Nanobody variants against ribosomal protein uL23

The target is bacterial large ribosomal subunit protein uL23: MNIYDVIKKPLITEKTTVEKDDKNVIAFVVNGAANKIEIKAAVEKLFNAQVSAVNTVNVAGKTKRTAKGIGKRSNWKKAYVTLKEGSNVDFFEA

The starting nanobody, numbered sequentially like the target, is: QVQLQESGGGLVQPGGSLRLSCAASGRTDNINYGSWFRQAPGKEREFVATAAWNVDLAFYADSVQGRFTVSRDNAKNTVYLQMNSLKPEDTAVYYCAINIKISPGTTEKYWGQGTQVTVSS

This is the structural model for those sequences.
Amino acid sequence: MNIYDVIKKPLITEKTTVEKDDKNVIAFVVNGAANKIEIKAAVEKLFNAQVSAVNTVNVAGKTKRTAKGIGKRSNWKKAYVTLKEGSNVDFFEA
Amino acid sequence: QVQLQESGGGLVQPGGSLRLSCAASGRTDNINYGSWFRQAPGKEREFVATAAWNVDLAFYADSVQGRFTVSRDNAKNTVYLQMNSLKPEDTAVYYCAINIKISPGTTEKYWGQGTQVTVSS
Repeated sequence: MNIYDVIKKPLITEKTTVEKDDKNVIAFVVNGAANKIEIKAAVEKLFNAQVSAVNTVNVAGKTKRTAKGIGKRSNWKKAYVTLKEGSNVDFFEA
Repeated sequence: QVQLQESGGGLVQPGGSLRLSCAASGRTDNINYGSWFRQAPGKEREFVATAAWNVDLAFYADSVQGRFTVSRDNAKNTVYLQMNSLKPEDTAVYYCAINIKISPGTTEKYWGQGTQVTVSS
């Protein structure tokens, strides 16, 4: 998979921020087809990070109304990326 | 080492547009990404948008997705924020941040002094 298609956006929730501070973990919405190896490589290359672990969770898409009737949003994948000690990614922290 | 200068803020009516600029000077080798944050009175500073420096990749807060566009000009070491369809809730001081790659896995963040954006009828 193209590394530019792996990471979709960071998750900027209060829980994610606390986990980063305590355990140096950052969460991302990633492509549902991306595996942990691809997610690690993408985060390291795109953000100059050193990743020690990746944990993923598949999330079911919500039902929505569309111009063609009732549809379902695509399933998406959440990745919890643990950074090695001394590594940082802080583009969404003040 | 690195100094950031924001510009382009001002007073605008709802539905209007503004373009913010953030020029980096000093030791600007190895910029990793550039970001915009904002802080409304009495609130915490919040993420708005980030542009990766060496790839065509940008991230946005949900509240601005589809209305704001972040970009950069690597030759000028400048980050831009195009803000369209502005709403009163976009009123804030907007801060630029630049992350500089120091070593593998380590970056250093630099902040501008901020530029005021006011959206009011």

All structures and effects on binding described here come from computation, not experiment.

The first variant changes threonine 106 to tyrosine and threonine 107 to asparagine in the binder's CDR3. Thr106 hydrogen-bonds to target Asn48 through its backbone, and Thr107 bonds to target Asn88. The variant is predicted to bind better and becomes the best design so far. Tyr106 keeps the backbone bond and rests against Asn88, while Asn107 bonds to both target asparagines. Either the ring's added surface or the amide's longer reach could explain the gain.

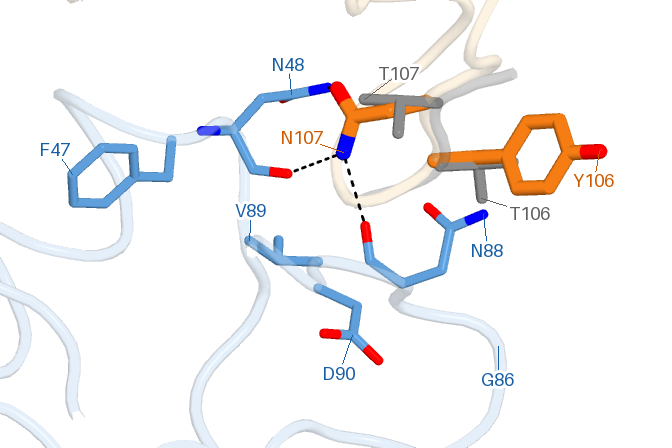
Threonine 106 to tyrosine and threonine 107 to asparagine near target Asn48 and Asn88, with old side chains gray, new ones orange and target residues blue. These views use one predicted model apiece and draw its polar contacts as dashes; the discussion ignores those that don't recur across predictions.

Also in CDR3, lysine 101 to histidine is paired with lysine 109 to asparagine. Lys101 lies against target Asn48, and Lys109 bonds to the backbone of target Asp90 and Glu93. Predicted affinity is lower, and both edits are dropped. His101 still meets Asn48, but Asn109 only grazes the target. Losing a long, positive side chain beside acidic residues is the likelier cause, though it is not isolated.

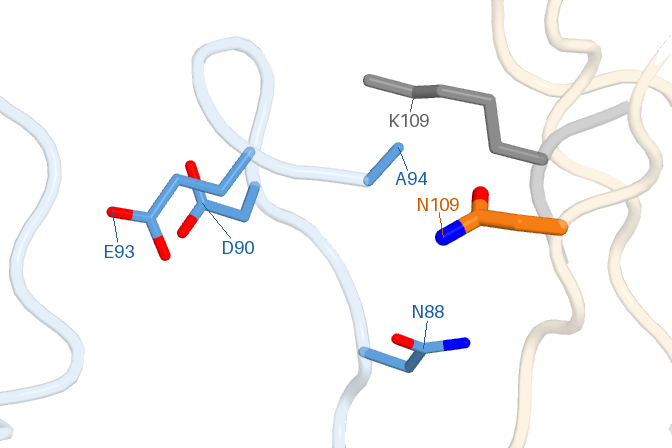
Lysine 109 to asparagine, with target Asn88, Asp90, Glu93 and Ala94.

Another variant combines tyrosine 106 to threonine with asparagine 107 to valine, replacing the binder's ring against target Asn88 and its amide bonded to Asn48 and Asn88. It is expected to be a weaker binder and is set aside. No reliable pose emerges, so its contacts are unknown, but valine's side chain cannot form the hydrogen bonds that asparagine makes.

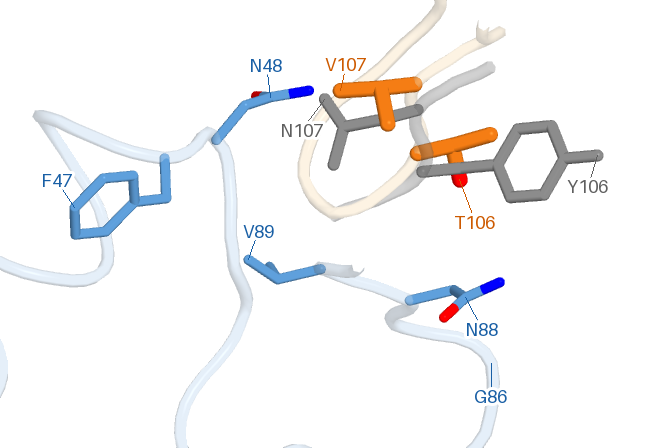
Tyrosine 106 to threonine and asparagine 107 to valine, near target Asn48 and Asn88.

Lysine 101 to isoleucine and lysine 109 to arginine alter the binder's contacts with target Asn48 and with the backbone of Asp90 and Glu93, respectively. Predicted affinity is about the same, so both lysines stay. Ile101 still touches Asn48, and Arg109 keeps the backbone bonds while adding a salt bridge to Asp90. Either long, positive side chain seems to serve at 109.

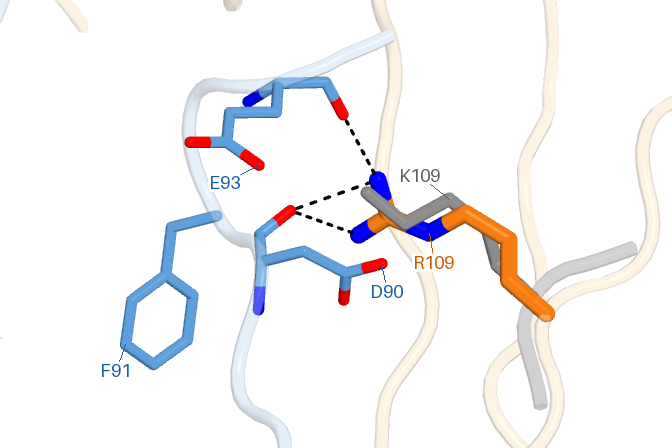
Lysine 109 to arginine, with target Asp90, Phe91 and Glu93.

Tyrosine 106 to tryptophan comes with asparagine 107 to valine, at the binder positions that engage target Asn48 and Asn88. The modelled interface deteriorates, and neither edit is kept. Trp106 reproduces the tyrosine's contacts, whereas Val107 retains only a bond from its backbone to Asn88. Both variants carrying this valine fare worse, which suggests that 107 needs a polar side chain.

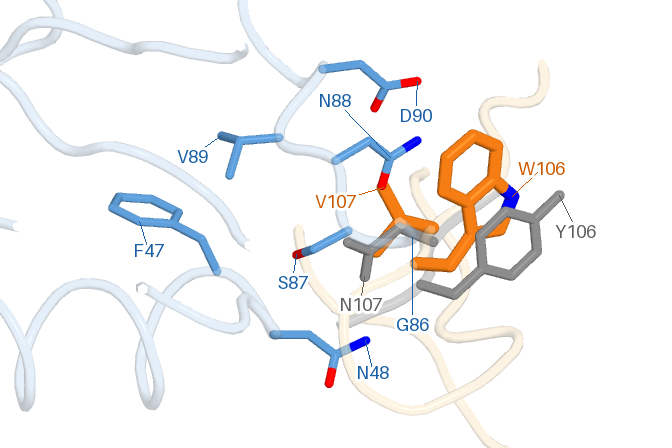
Tyrosine 106 to tryptophan and asparagine 107 to valine, near target Phe47, Asn48 and Asn88.

The next edits are phenylalanine 59 to aspartate in CDR2 and proline 104 to methionine in CDR3. Phe59 sits against target Lys9, Pro10 and Phe91, while Pro104 only brushes target Asn48 and Gln50. This variant is predicted to bind far worse and is discarded. It has no dependable pose. A small charged group probably substitutes poorly for a ring on this largely nonpolar patch, although losing the proline may also loosen CDR3.

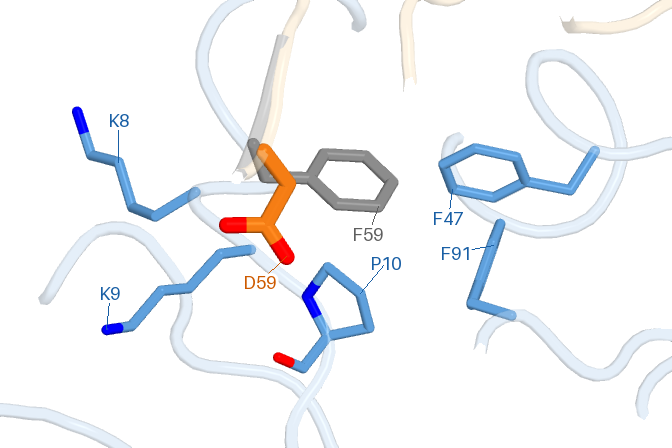
Phenylalanine 59 to aspartate, laid onto the earlier design's pose, with target Lys9, Pro10 and Phe91.

Lysine 101 to glutamine is tried alone, where the binder's lysine leans on target Asn48. Predicted binding is essentially unchanged, and Lys101 remains. Glutamine makes the same contact, so the positive charge appears dispensable here.

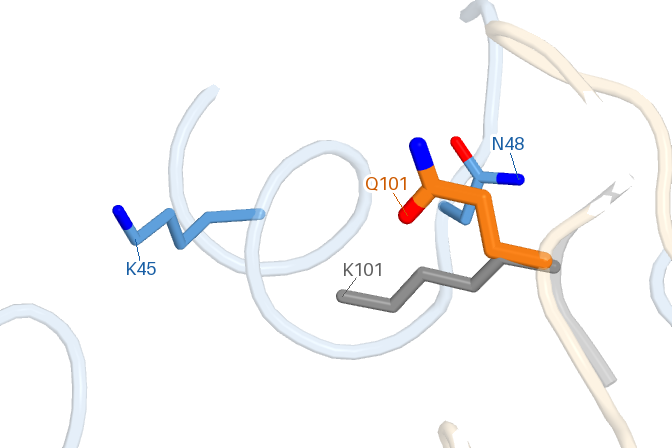
Lysine 101 to glutamine, with target Lys45 and Asn48.

Asparagine 107 to glutamine lengthens the binder side chain that bonds to target Asn48 and to the backbone of Asn48 and Asn88. The edit is predicted to strengthen binding and joins the best design so far. Gln107 keeps those bonds and also reaches the Asn88 side chain and the backbone of target Phe47. The extra methylene plausibly helps the amide bridge these two target loops.

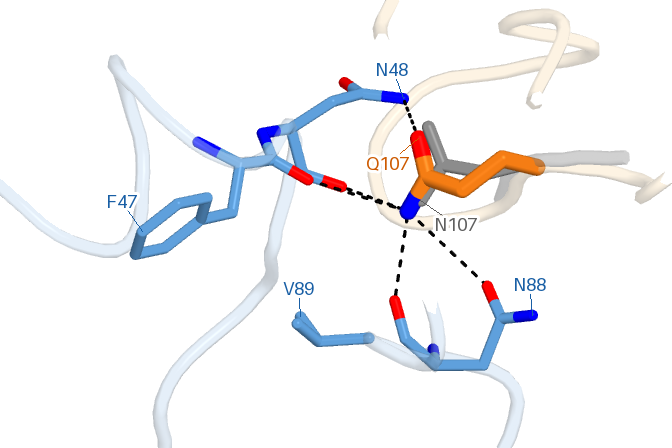
Asparagine 107 to glutamine, with target Phe47, Asn48 and Asn88.

Tyrosine 33 to aspartate in CDR1 is combined with asparagine 99 to phenylalanine in CDR3. Tyr33 bonds to the backbone of target Leu46 and nestles against target Phe47 and Phe91, while Asn99 bonds to target Asp90. Predicted affinity is far lower, and the pair is rejected. No trustworthy pose is found. The edits put a charge beside aromatic rings and remove a carboxylate's hydrogen-bond partner, and either mismatch could be responsible.

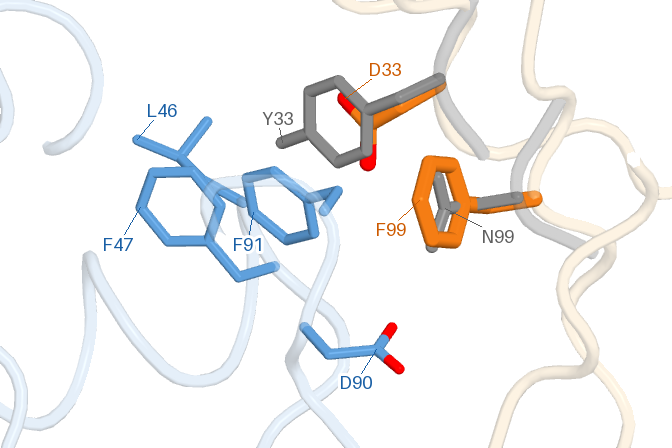
Tyrosine 33 to aspartate and asparagine 99 to phenylalanine, with target Leu46, Phe47, Asp90 and Phe91.

A further variant makes two edits, tyrosine 33 to tryptophan and phenylalanine 59 to tyrosine. The binder's Tyr33 touches target Leu46, Phe47 and Phe91, and its Phe59 covers target Lys8 through Pro10 along with both of those phenylalanines. The modelled interface improves, making this the best design so far. Trp33 preserves the tyrosine's contacts with a larger ring system. Tyr59 gains a hydrogen bond to the backbone of target Ile7 and now meets Ile7 and Phe92, though no longer Phe91. The added hydroxyl is an appealing explanation, but the tryptophan may share the credit.

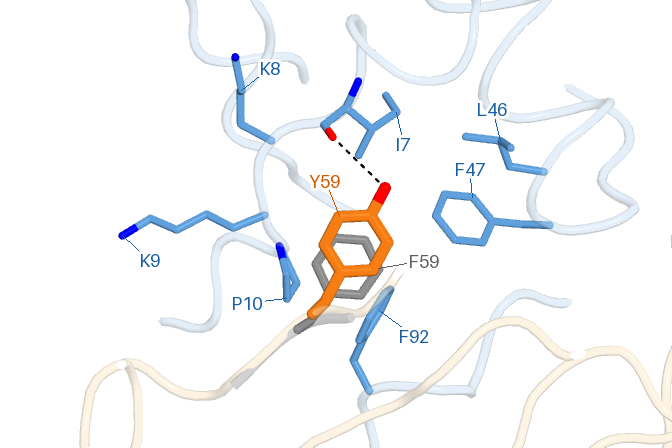
Phenylalanine 59 to tyrosine, with target Ile7, Lys8, Lys9, Pro10, Phe47 and Phe92.

In CDR3, isoleucine 102 to lysine accompanies glutamine 107 to asparagine. Ile102 has no lasting target contact, while Gln107 bonds to target Phe47, Asn48 and Asn88 and now also touches Phe91. The variant is expected to bind about as well and is not adopted. Lys102 likewise finds no steady partner, and Asn107 keeps everything except the bond to the Asn88 side chain. Glutamine's earlier advantage is not evident in this setting.

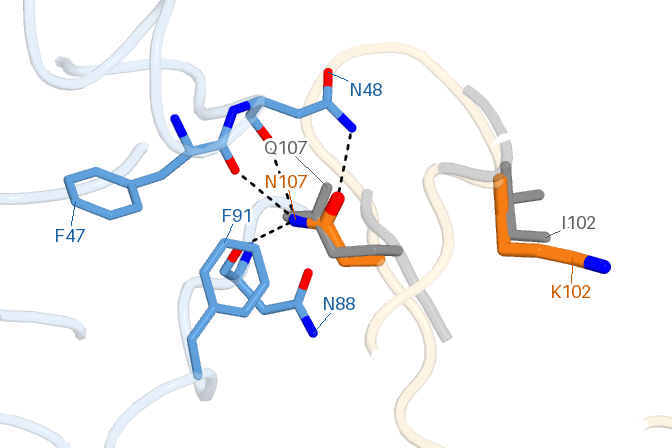
Glutamine 107 to asparagine and isoleucine 102 to lysine, with target Phe47, Asn48, Asn88 and Phe91.

Glycine 105 to proline alters a CDR3 residue whose backbone bonds to target Asn48, Ser87 and Asn88. The edit is predicted to weaken binding, so glycine stays. Pro105 presses against target Ala49, Gln50 and Ser87, but the glycine's bonds vanish, as do the bond from binder Ser103 to Asn48 and some contacts of Tyr106 and Gln107. Proline lacks a backbone NH and restricts the chain, which probably disturbs the loop's fit.

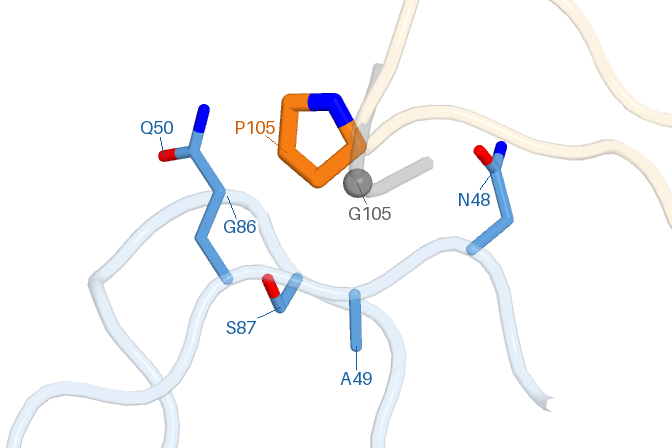
Glycine 105 to proline, with target Asn48, Ala49, Gln50 and Ser87.

Threonine 50 to isoleucine changes a CDR2 residue that rests on target Phe92. The modelled interface is about as good as before, and threonine is retained. Ile50 reaches target Phe91 as well, but binder Tyr59 loses touch with target Phe47 and binder Lys109 eases away from Asp90, so gains and losses may cancel.

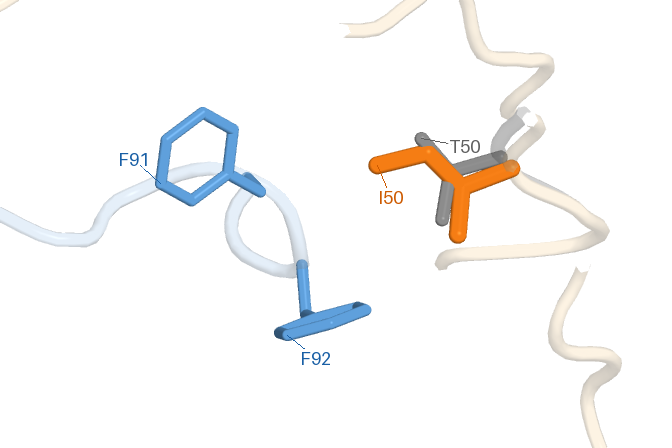
Threonine 50 to isoleucine, with target Phe91 and Phe92.

Leucine 57 to glycine removes a CDR2 side chain lying against target Leu46. The variant is predicted to bind worse, and the leucine is kept. Gly57 makes no stable contact, and binder Tyr106 loses its backbone bond to target Asn48. The leucine pairing probably supplies useful hydrophobic burial, and glycine may also make the loop more flexible.

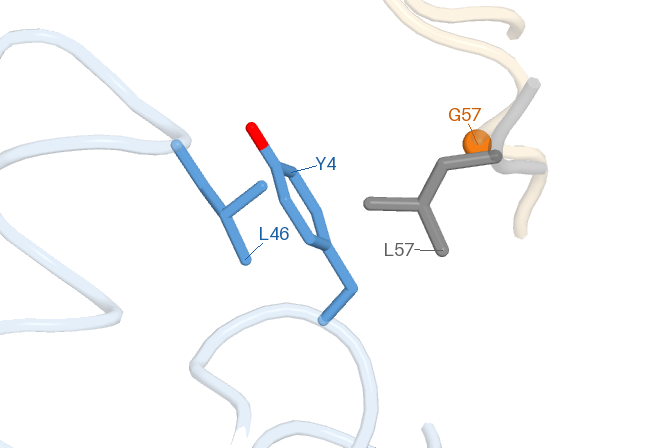
Leucine 57 to glycine, with target Tyr4 and Leu46.

Nearby in CDR2, valine 55 to isoleucine enlarges a side chain that touches target Tyr4. Predicted affinity holds roughly level, so Val55 stays. Ile55 meets the same ring and nothing new, suggesting that valine already covers the useful surface.

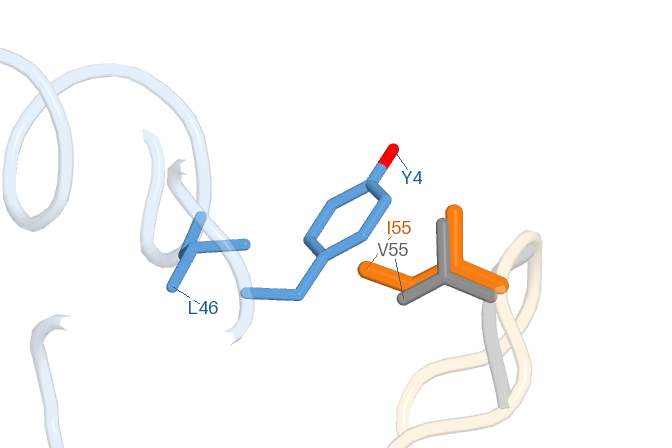
Valine 55 to isoleucine, with target Tyr4 and Leu46.

Threonine 50 to isoleucine is then combined with glutamine 107 to asparagine. The binder's Thr50 touches target Phe92, and its Gln107 engages target Phe47, Asn48, Asn88 and Phe91. Predicted binding is again similar, and the best design so far stands. Ile50 adds Phe91, while Asn107 gives up the bond to the Asn88 side chain. Since Ile50 alone makes little difference, the two amides appear nearly interchangeable at this stage.

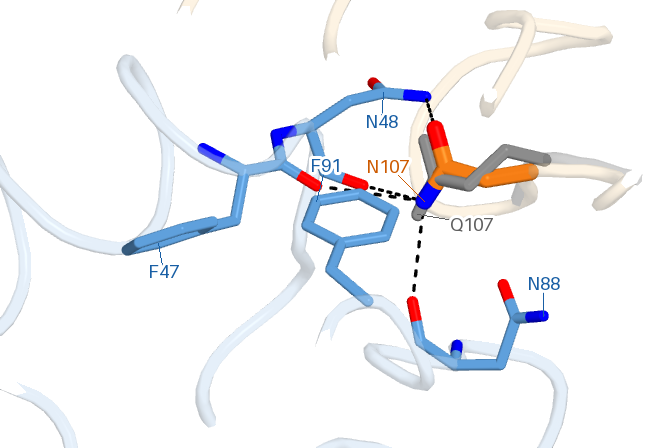
Glutamine 107 to asparagine, with target Phe47, Asn48, Asn88 and Phe91.

The best design overall differs from the start by tyrosine 33 to tryptophan, phenylalanine 59 to tyrosine, threonine 106 to tyrosine and threonine 107 to glutamine. It is predicted to bind far better than the starting nanobody, with moderate confidence in the modelled interface.

Its sequence is: QVQLQESGGGLVQPGGSLRLSCAASGRTDNINWGSWFRQAPGKEREFVATAAWNVDLAYYADSVQGRFTVSRDNAKNTVYLQMNSLKPEDTAVYYCAINIKISPGYQEKYWGQGTQVTVSS

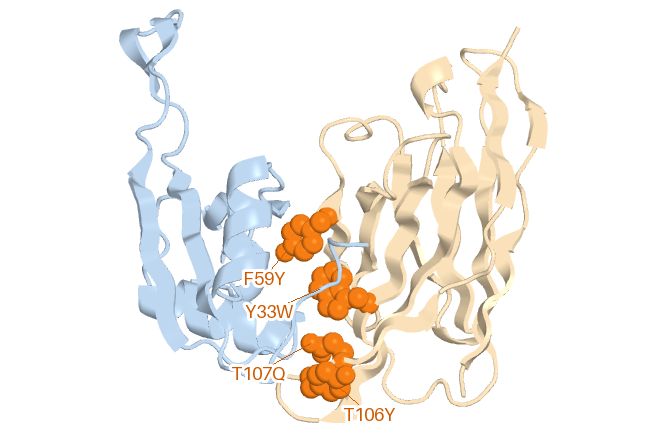
The whole final complex, with the target pale blue, the binder pale orange and side chains that differ from the start as orange spheres.

Against this target, the predictions favor aromatic and aliphatic cover over the nonpolar surface formed by Pro10, Leu46, Phe47, Phe91 and Phe92. That means tryptophan at binder position 33 and tyrosine at 59, which help as a pair and each also bond to the target backbone, together with leucine at 57. Binder framework residues Phe37, Arg45, Phe47 and Trp111 cover target Ile12 and Phe92 through Ala94, and binder Asp62 pairs with target Lys9, but none of these is varied.

Around target Asn48 and Asn88, the predictions favor hydrogen bonding from CDR3, with glycine at 105 and glutamine or asparagine at 107, flanked by Tyr106. Near target Asp90 and Glu93, they favor lysine or arginine at binder position 109 and keeping Asn99. Binder positions 50, 55, 101 and 102 tolerate some substitution without a predicted gain. The clearest edits to avoid are proline at 105 and glycine at 57. Valine at 107, asparagine at 109, aspartate at 33 or 59, phenylalanine at 99 and methionine at 104 are also suspect, although each appears only alongside another edit.